# Side-chain swaps in a minibinder against ethanolamine-phosphate cytidylyltransferase

The target was ethanolamine-phosphate cytidylyltransferase from the Burkholderia cepacia complex.

Target sequence: MRLVGYLSDTFDLFHVGHLNILRYAKEHCDYLVVGVATDELIHKTSGMHPVIPFNERLEIVRSVRSVDSAIADATGDWIDAWGVLQFDCLFDRAANVVSSAEKLGAGIAIPDVEVVHLKPLPTTSSASLRDTLESINRLARDVCFDVDPASLAIRRALQ

Starting binder: DEIEELKFFIKVLKRNIKLLERMLKSKKMSKEQREVIRPMKRFLKRNLKDFKEEKKAEEKKEKQ

Modelled complex:
Amino acid sequence: MRLVGYLSDTFDLFHVGHLNILRYAKEHCDYLVVGVATDELIHKTSGMHPVIPFNERLEIVRSVRSVDSAIADATGDWIDAWGVLQFDCLFDRAANVVSSAEKLGAGIAIPDVEVVHLKPLPTTSSASLRDTLESINRLARDVCFDVDPASLAIRRALQ
Amino acid sequence: DEIEELKFFIKVLKRNIKLLERMLKSKKMSKEQREVIRPMKRFLKRNLKDFKEEKKAEEKKEKQ
């Protein structure tokens, strides 16, 4: 049985943090589908435009060896993506899962999906500027994957 | 292969650093936005340096 995982992000200004999260997700599923937020979705949710246009962000993500398929995410709602993809694992940056679960909380059964929570990544498109800077500084001090030698690339990239 | 992936990400990082440099020169950029962009540019430059070092190390392994 093939385990399908799903992860969605803006992937604006692609950096080592994005790469390592994608590699981590692929270690926990057999087939990784990655959603890339459209320019319209980013603008609707943040009021800002991404630095890198959607088509380029999509092509960059598609070029990652750990990514088996990359698709547009026009809604930002993992429930919509699940309806199409029927994935088994959701790799979530906490805010997405909570928001979607609240929409469904009126007695609607939640899909049989394993949720793996990920740490927030710095971004220029949707996060508070101070929160973004603080996240960068925290990553530089406390590498979230510093549990074995596989995390060395993240540590070196953040110093 | 790993060397080709590293080459690709080096190109991506160089492109992103150039875009951030262009944004920092823009008069349209607010003071608050500049405070986020400068640390992000420094972060990407560290990423770039590390990937270049990793690529050189991988190239040495393949020559042996």

All structures and binding changes described here were computed, and none was measured in the lab.

## Step 1: F8A+R15M+R46E

The starting binder served as the template, meaning the best design so far. On its first helix, F8 lay against target I60 and S63, and R15 formed a salt bridge with target E56. R46, on the second helix, had no steady partner.

The variant ranked far worse, and the model could not place it reliably. Losing a large hydrophobic ring and a charge pair together may have been too much.

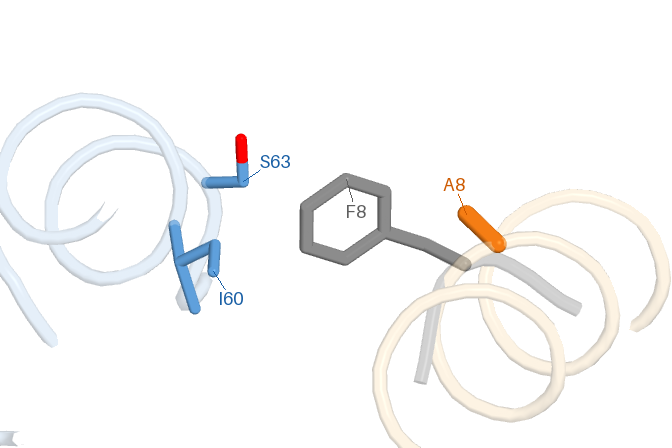
F8A overlaid on the template's pose near target I60 and S63, with the old side chain gray, the new one orange and target residues blue. Only one of the repeated predictions is pictured each time, with dashes for its possible hydrogen bonds; a bond that most other predictions lack is treated as absent in the text.

## Step 2: E5H+R15S+R46E

Binder E5, on the first helix, paired with target R23 and rested on target R65, hydrogen-bonding to its backbone. R15 bridged to target E56, while R46 lacked a partner.

These swaps were expected to hurt badly, leaving no dependable pose. Neither histidine nor serine could be counted on to replace the lost salt bridges.

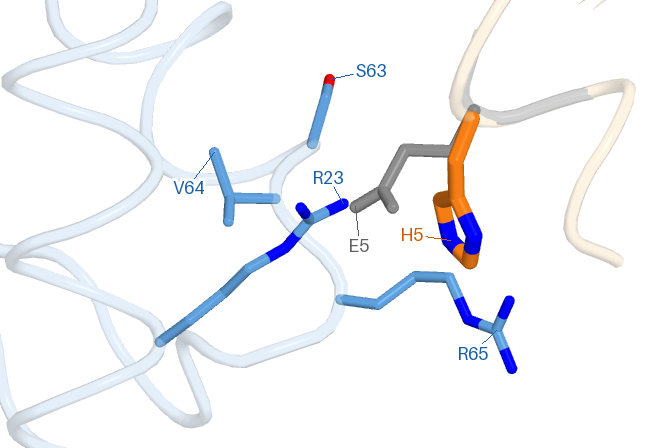
E5H overlaid on the template's pose near target R23, S63, V64 and R65.

## Step 3: D1W+E32M+V36T

Terminal D1 grazed target R65. On the second helix, E32 and V36 met target L129, with V36 also reaching T132.

Predicted binding weakened sharply, and the pose became uncertain. Threonine's hydroxyl may have suited the nonpolar contact poorly, though the other swaps could equally be responsible.

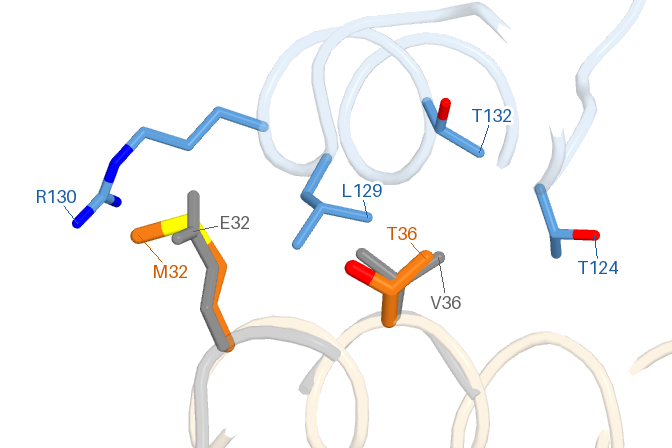
V36T and E32M overlaid on the template's pose near target T124, L129, R130 and T132.

## Step 4: D1S+R15I+D50M

Binder D1 brushed target R65, R15 paired with target E56, and second-helix D50 made no lasting contact.

This variant ranked worse. The binder shifted, with S1, I15 and M50 only skimming target R65, A157 and V16, respectively. Such light contacts probably did not repay the lost salt bridge.

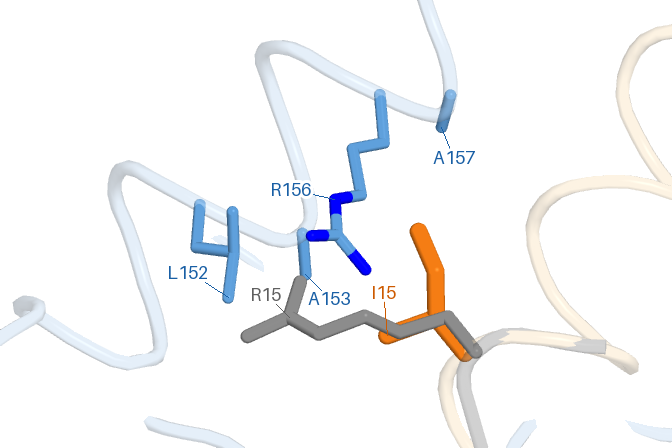
R15I near target L152, A153, R156 and A157, with the old binder overlaid on the new pose.

## Step 5: D1S+P39L+R46E

Binder P39 sat in the second helix against target L133. D1 only grazed target R65, and R46 had no regular contact.

The combination was predicted to weaken binding. L39 and E46 found no steady partner, and S1 stayed marginal. The pose moved, bringing binder M23 to target A140 and binder K28 to target L139. Replacing proline may have reshaped the helix.

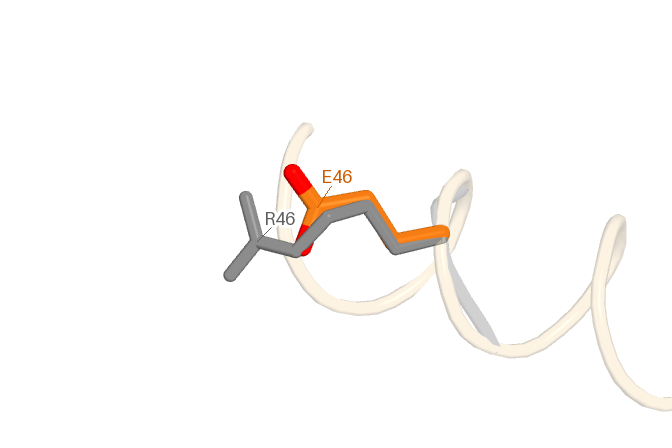
R46E, with the old binder overlaid on the new pose and no target residue close enough to draw.

## Step 6: F8A+M23F+Q33T

On the first helix, F8 covered target I60 and S63, and M23 touched target V51. Second-helix Q33 had no stable contact.

The design ranked far worse and had no trustworthy placement. It shared F8A with step 1, which cast suspicion on removing that ring.

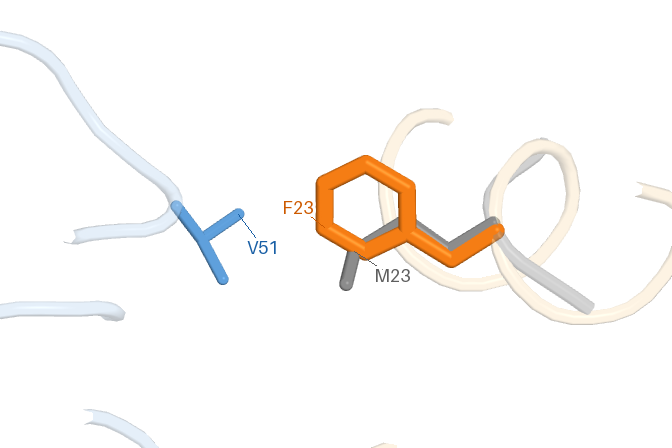
M23F overlaid on the template's pose near target V51.

## Step 7: F8M+E35K+L44E

Binder F8 rested on target I60 and S63. On the second helix, E35 lightly touched target L133, and L44 skimmed target L13 and H15.

A large loss of binding was predicted, with no reliable pose. Flexible methionine may have been a poor substitute for a flat ring, and L44E put a charge near a target leucine.

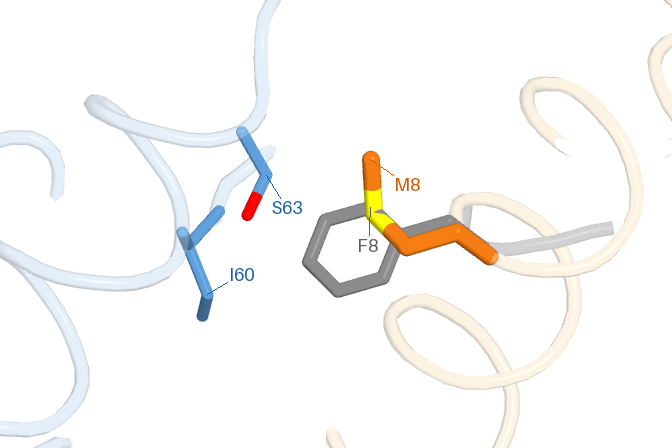
F8M overlaid on the template's pose near target I60 and S63.

## Step 8: F8H+E32W+F43L

Binder F8 contacted target I60 and S63, E32 met target L129, and second-helix F43 lay on target H15.

These swaps were expected to hurt greatly, and the model settled on no convincing pose. Histidine kept a ring at position 8, but a smaller, more polar one, while F43L removed another aromatic contact.

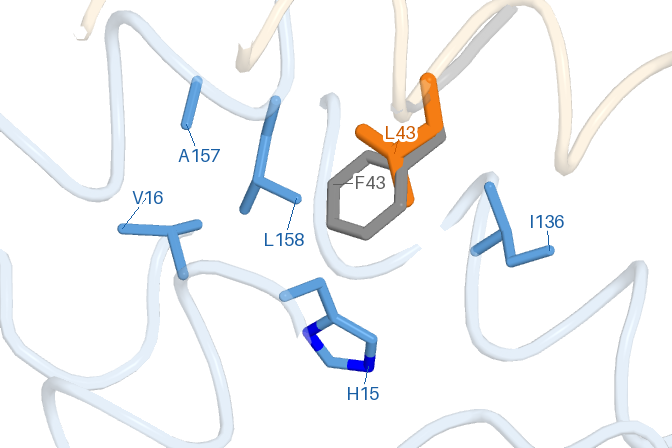
F43L overlaid on the template's pose near target H15, V16, I136, A157 and L158.

## Step 9: D1I+E32K+F51L

Binder F51, late in the second helix, covered target V16 and L19. D1 grazed target R65, and E32 leaned on target L129.

The variant ranked far worse, its placement unresolved. Leucine may have covered the hydrophobic patch less fully, and both other swaps removed negative charge.

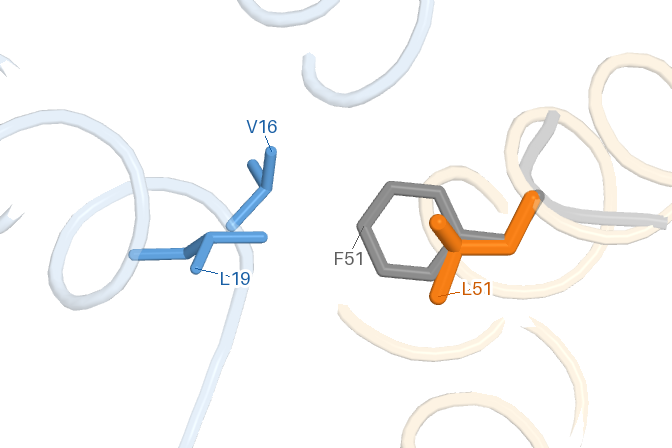
F51L overlaid on the template's pose near target V16 and L19.

## Step 10: F9M+R46F+F51Y

First-helix F9 nestled against target F14, L19 and V64, and F51 against target V16 and L19. R46 was unengaged.

Binding was predicted to weaken greatly, and no pose was dependable. Both rings around target L19 changed at once, and tyrosine's hydroxyl may have been unwelcome on that nonpolar surface.

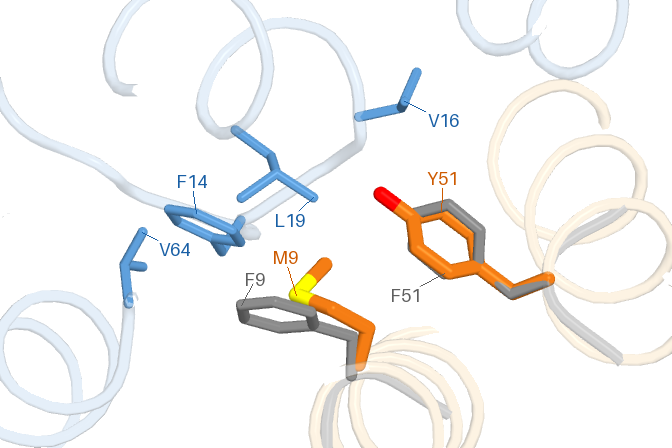
F9M and F51Y overlaid on the template's pose near target F14, V16, L19 and V64.

## Step 11: E2Q+E5D+N47R

Binder E2 brushed target R65, and E5 engaged target R23 and R65. Second-helix N47 lay against target V16 and hydrogen-bonded to its backbone.

This set ranked far worse and could not be placed with confidence. Aspartate shortened the reach at position 5, and long, charged arginine may have fitted poorly where asparagine met the backbone.

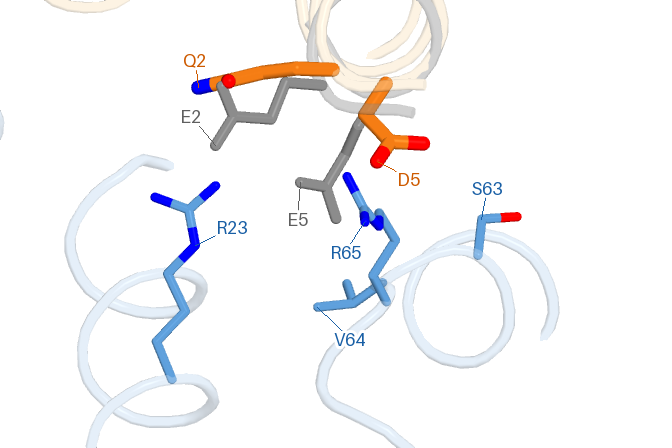
E5D and E2Q overlaid on the template's pose near target R23, S63, V64 and R65.

## Step 12: L19I+M40F+A57I

Binder L19, on the first helix, touched target V51. On the second, M40 contacted target P122 and I136, and A57 had no steady partner.

The swaps were predicted to strengthen binding, and all were carried into the new template. In a shifted pose, F40 fitted among target L13, H15, T132, L133 and I136. I19 met target I154, while I57 stayed unengaged. Binder L13 also gained target H15, and F43 gained target L129. A broad ring joining the target's loop and helix was a plausible cause, though no variant isolated it.

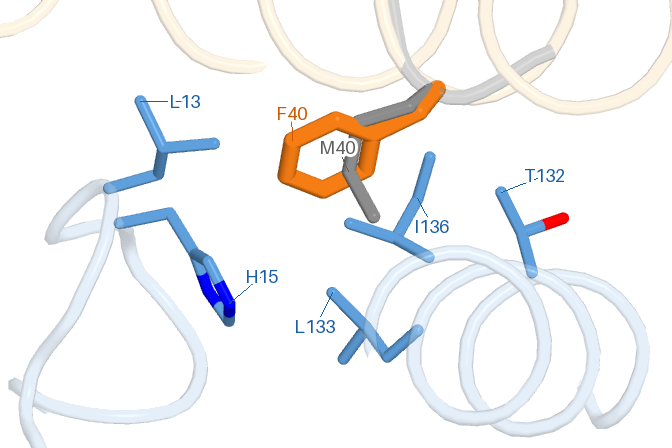
M40F near target L13, H15, T132, L133 and I136, with the old binder overlaid on the new pose.

## Step 13: R15Y+F43K+N47Q

In the template, R15 paired with target E56, F43 lay on target H15, V16 and L129, and N47 bonded to the backbone of target V16.

The changes were expected to hurt badly. Q47 preserved the hydrogen bond, but K43 had no steady contact and F40 lost target H15. Y15 moved onto target I154, with binder K11 and I19 reaching target A157 and F145. These gains apparently could not replace the aromatic packing and salt bridge.

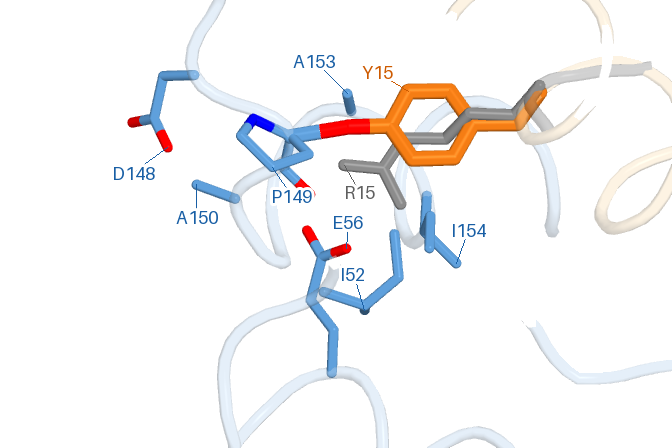
R15Y near target I52, E56, A153 and I154, with the old binder overlaid on the new pose.

## Step 14: E5Y+R15G+M29Y

Binder E5 engaged target R23 and R65, and R15 bridged to target E56. M29, in the loop between the helices, grazed target V143.

The variant ranked about level, so the template stayed. Y5 gave up the R23 bridge but lay on target V64 and R65, keeping the backbone hydrogen bond, and E2 paired with R65. Y29 rested on target L139 and bonded to its backbone. G15 had no partner, binder F9 and F51 lost target L19, and binder L13 lost target H15. Gains and losses may have cancelled.

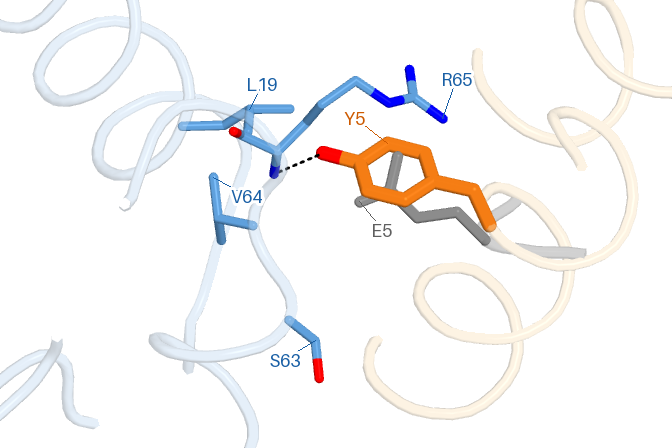
E5Y near target L19, S63, V64 and R65, with the old binder overlaid on the new pose.

## Step 15: E5Y+F9L+M29Y

Binder E5 contacted target R23 and R65, F9 sat against target F14, L19 and V64, and M29 skimmed target V143.

This combination ranked better and became the template. The pose shifted, Y5 again held target V64 and R65, and E2 again paired with R65. L9 merely brushed target L19, and Y29 had no steady contact. Binder L13, I37 and F51 lost target H15, L139 and V16, respectively. The difference from step 14 could reflect keeping R15, whose replacement by glycine removed a charge and probably loosened the helix, or a smaller residue 9 making room for Y5.

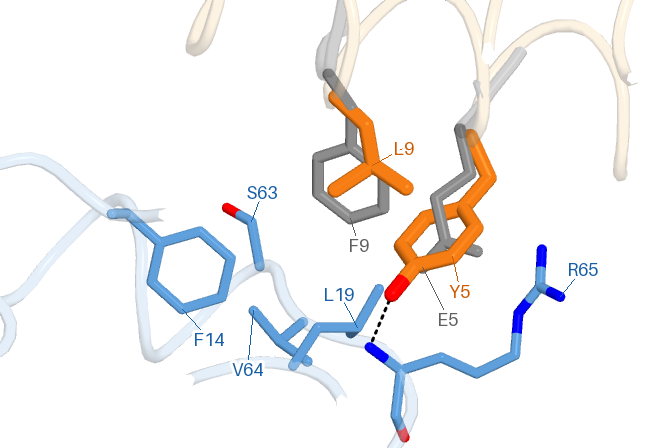
E5Y and F9L near target F14, L19, S63, V64 and R65, with the old binder overlaid on the new pose.

## Step 16: L20Y+Y29L+L44T

First-helix L20 grazed target L13, Y29 was unengaged, and L44 now rested on target H15.

The swaps were predicted to weaken binding considerably. The binder moved, with Y20 on target I136, L29 on target V143 and T44 without a partner. Although F8, I19 and M23 gained contacts, F40 lost target L13 and F43 lost target H15 and V16. Bulky tyrosine or the smaller, polar threonine may have unseated these rings.

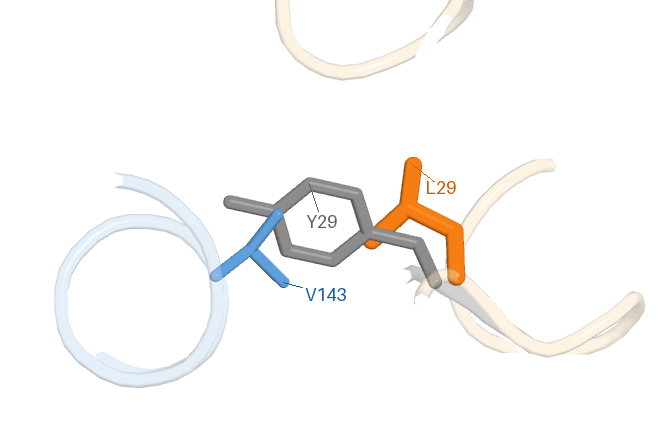
Y29L near target V143, with the old binder overlaid on the new pose.

## Step 17: E2K+V12I+L44E

Binder E2 paired with target R65, first-helix V12 touched target I60, and L44 lay on target H15.

The result ranked far worse. I12 kept target I60, but K2 only grazed R65, and E44 only skimmed target F14 and H15. In the altered pose, Y5 lost target V64, and both F43's packing and N47's hydrogen bond at target V16 disappeared. New contacts from D1 to target R65 and F51 to target V16 did not compensate. Charge repulsion at R65 and lost hydrophobic packing were both likely contributors.

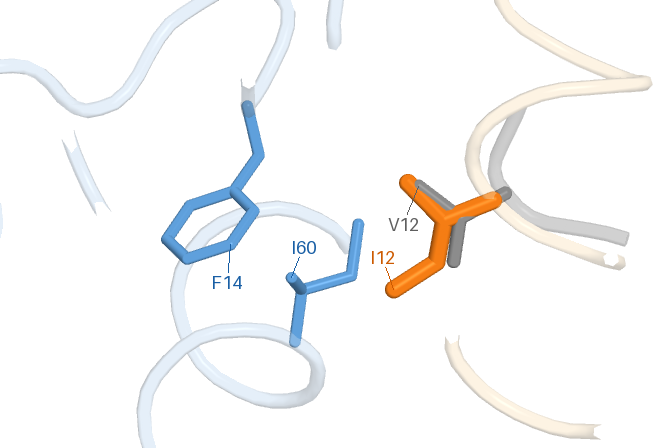
V12I near target F14 and I60.

## The resulting design and what the target favors

The best design came from step 15 and carried E5Y+F9L+L19I+M29Y+M40F+A57I. It ranked far better than the start, with a confidently modelled interface.

Final binder: DEIEYLKFLIKVLKRNIKILERMLKSKKYSKEQREVIRPFKRFLKRNLKDFKEEKKIEEKKEKQ

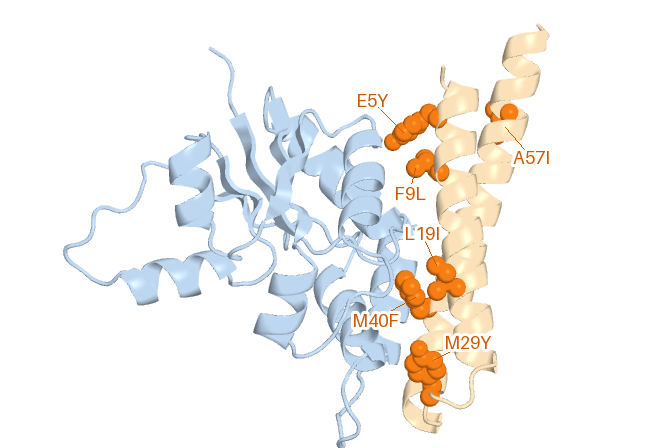
The final complex, with the target pale blue, the binder pale orange and side chains that differ from the start as orange spheres.

Because swaps always came in groups, the preferences at single positions remain inferences. On the binder's first helix, the predictions favored an acid at 2 and tyrosine at 5 around target V64 and R65, F8 and V12 over target I60, and R15 opposite target E56. N16 lay on target L13 and bonded to the backbone of target F14. Position 9 tolerated leucine.

On the second helix, they favored a hydrophobic face: V36 on target T132, F40 among target L13, H15, L129 and L133, F43 on target H15, V16 and L129, L44 on target H15, and F51 on target L19. Position 47 suited an amide that could reach the backbone of target V16.

The predictions argued against replacing the phenylalanines at 8, 43 or 51, putting polar or charged residues at 44, or facing target R65 with lysine. No design lacking R15 improved on its template, and new peripheral contacts did not rescue designs that lost the central packing around target H15 and V16.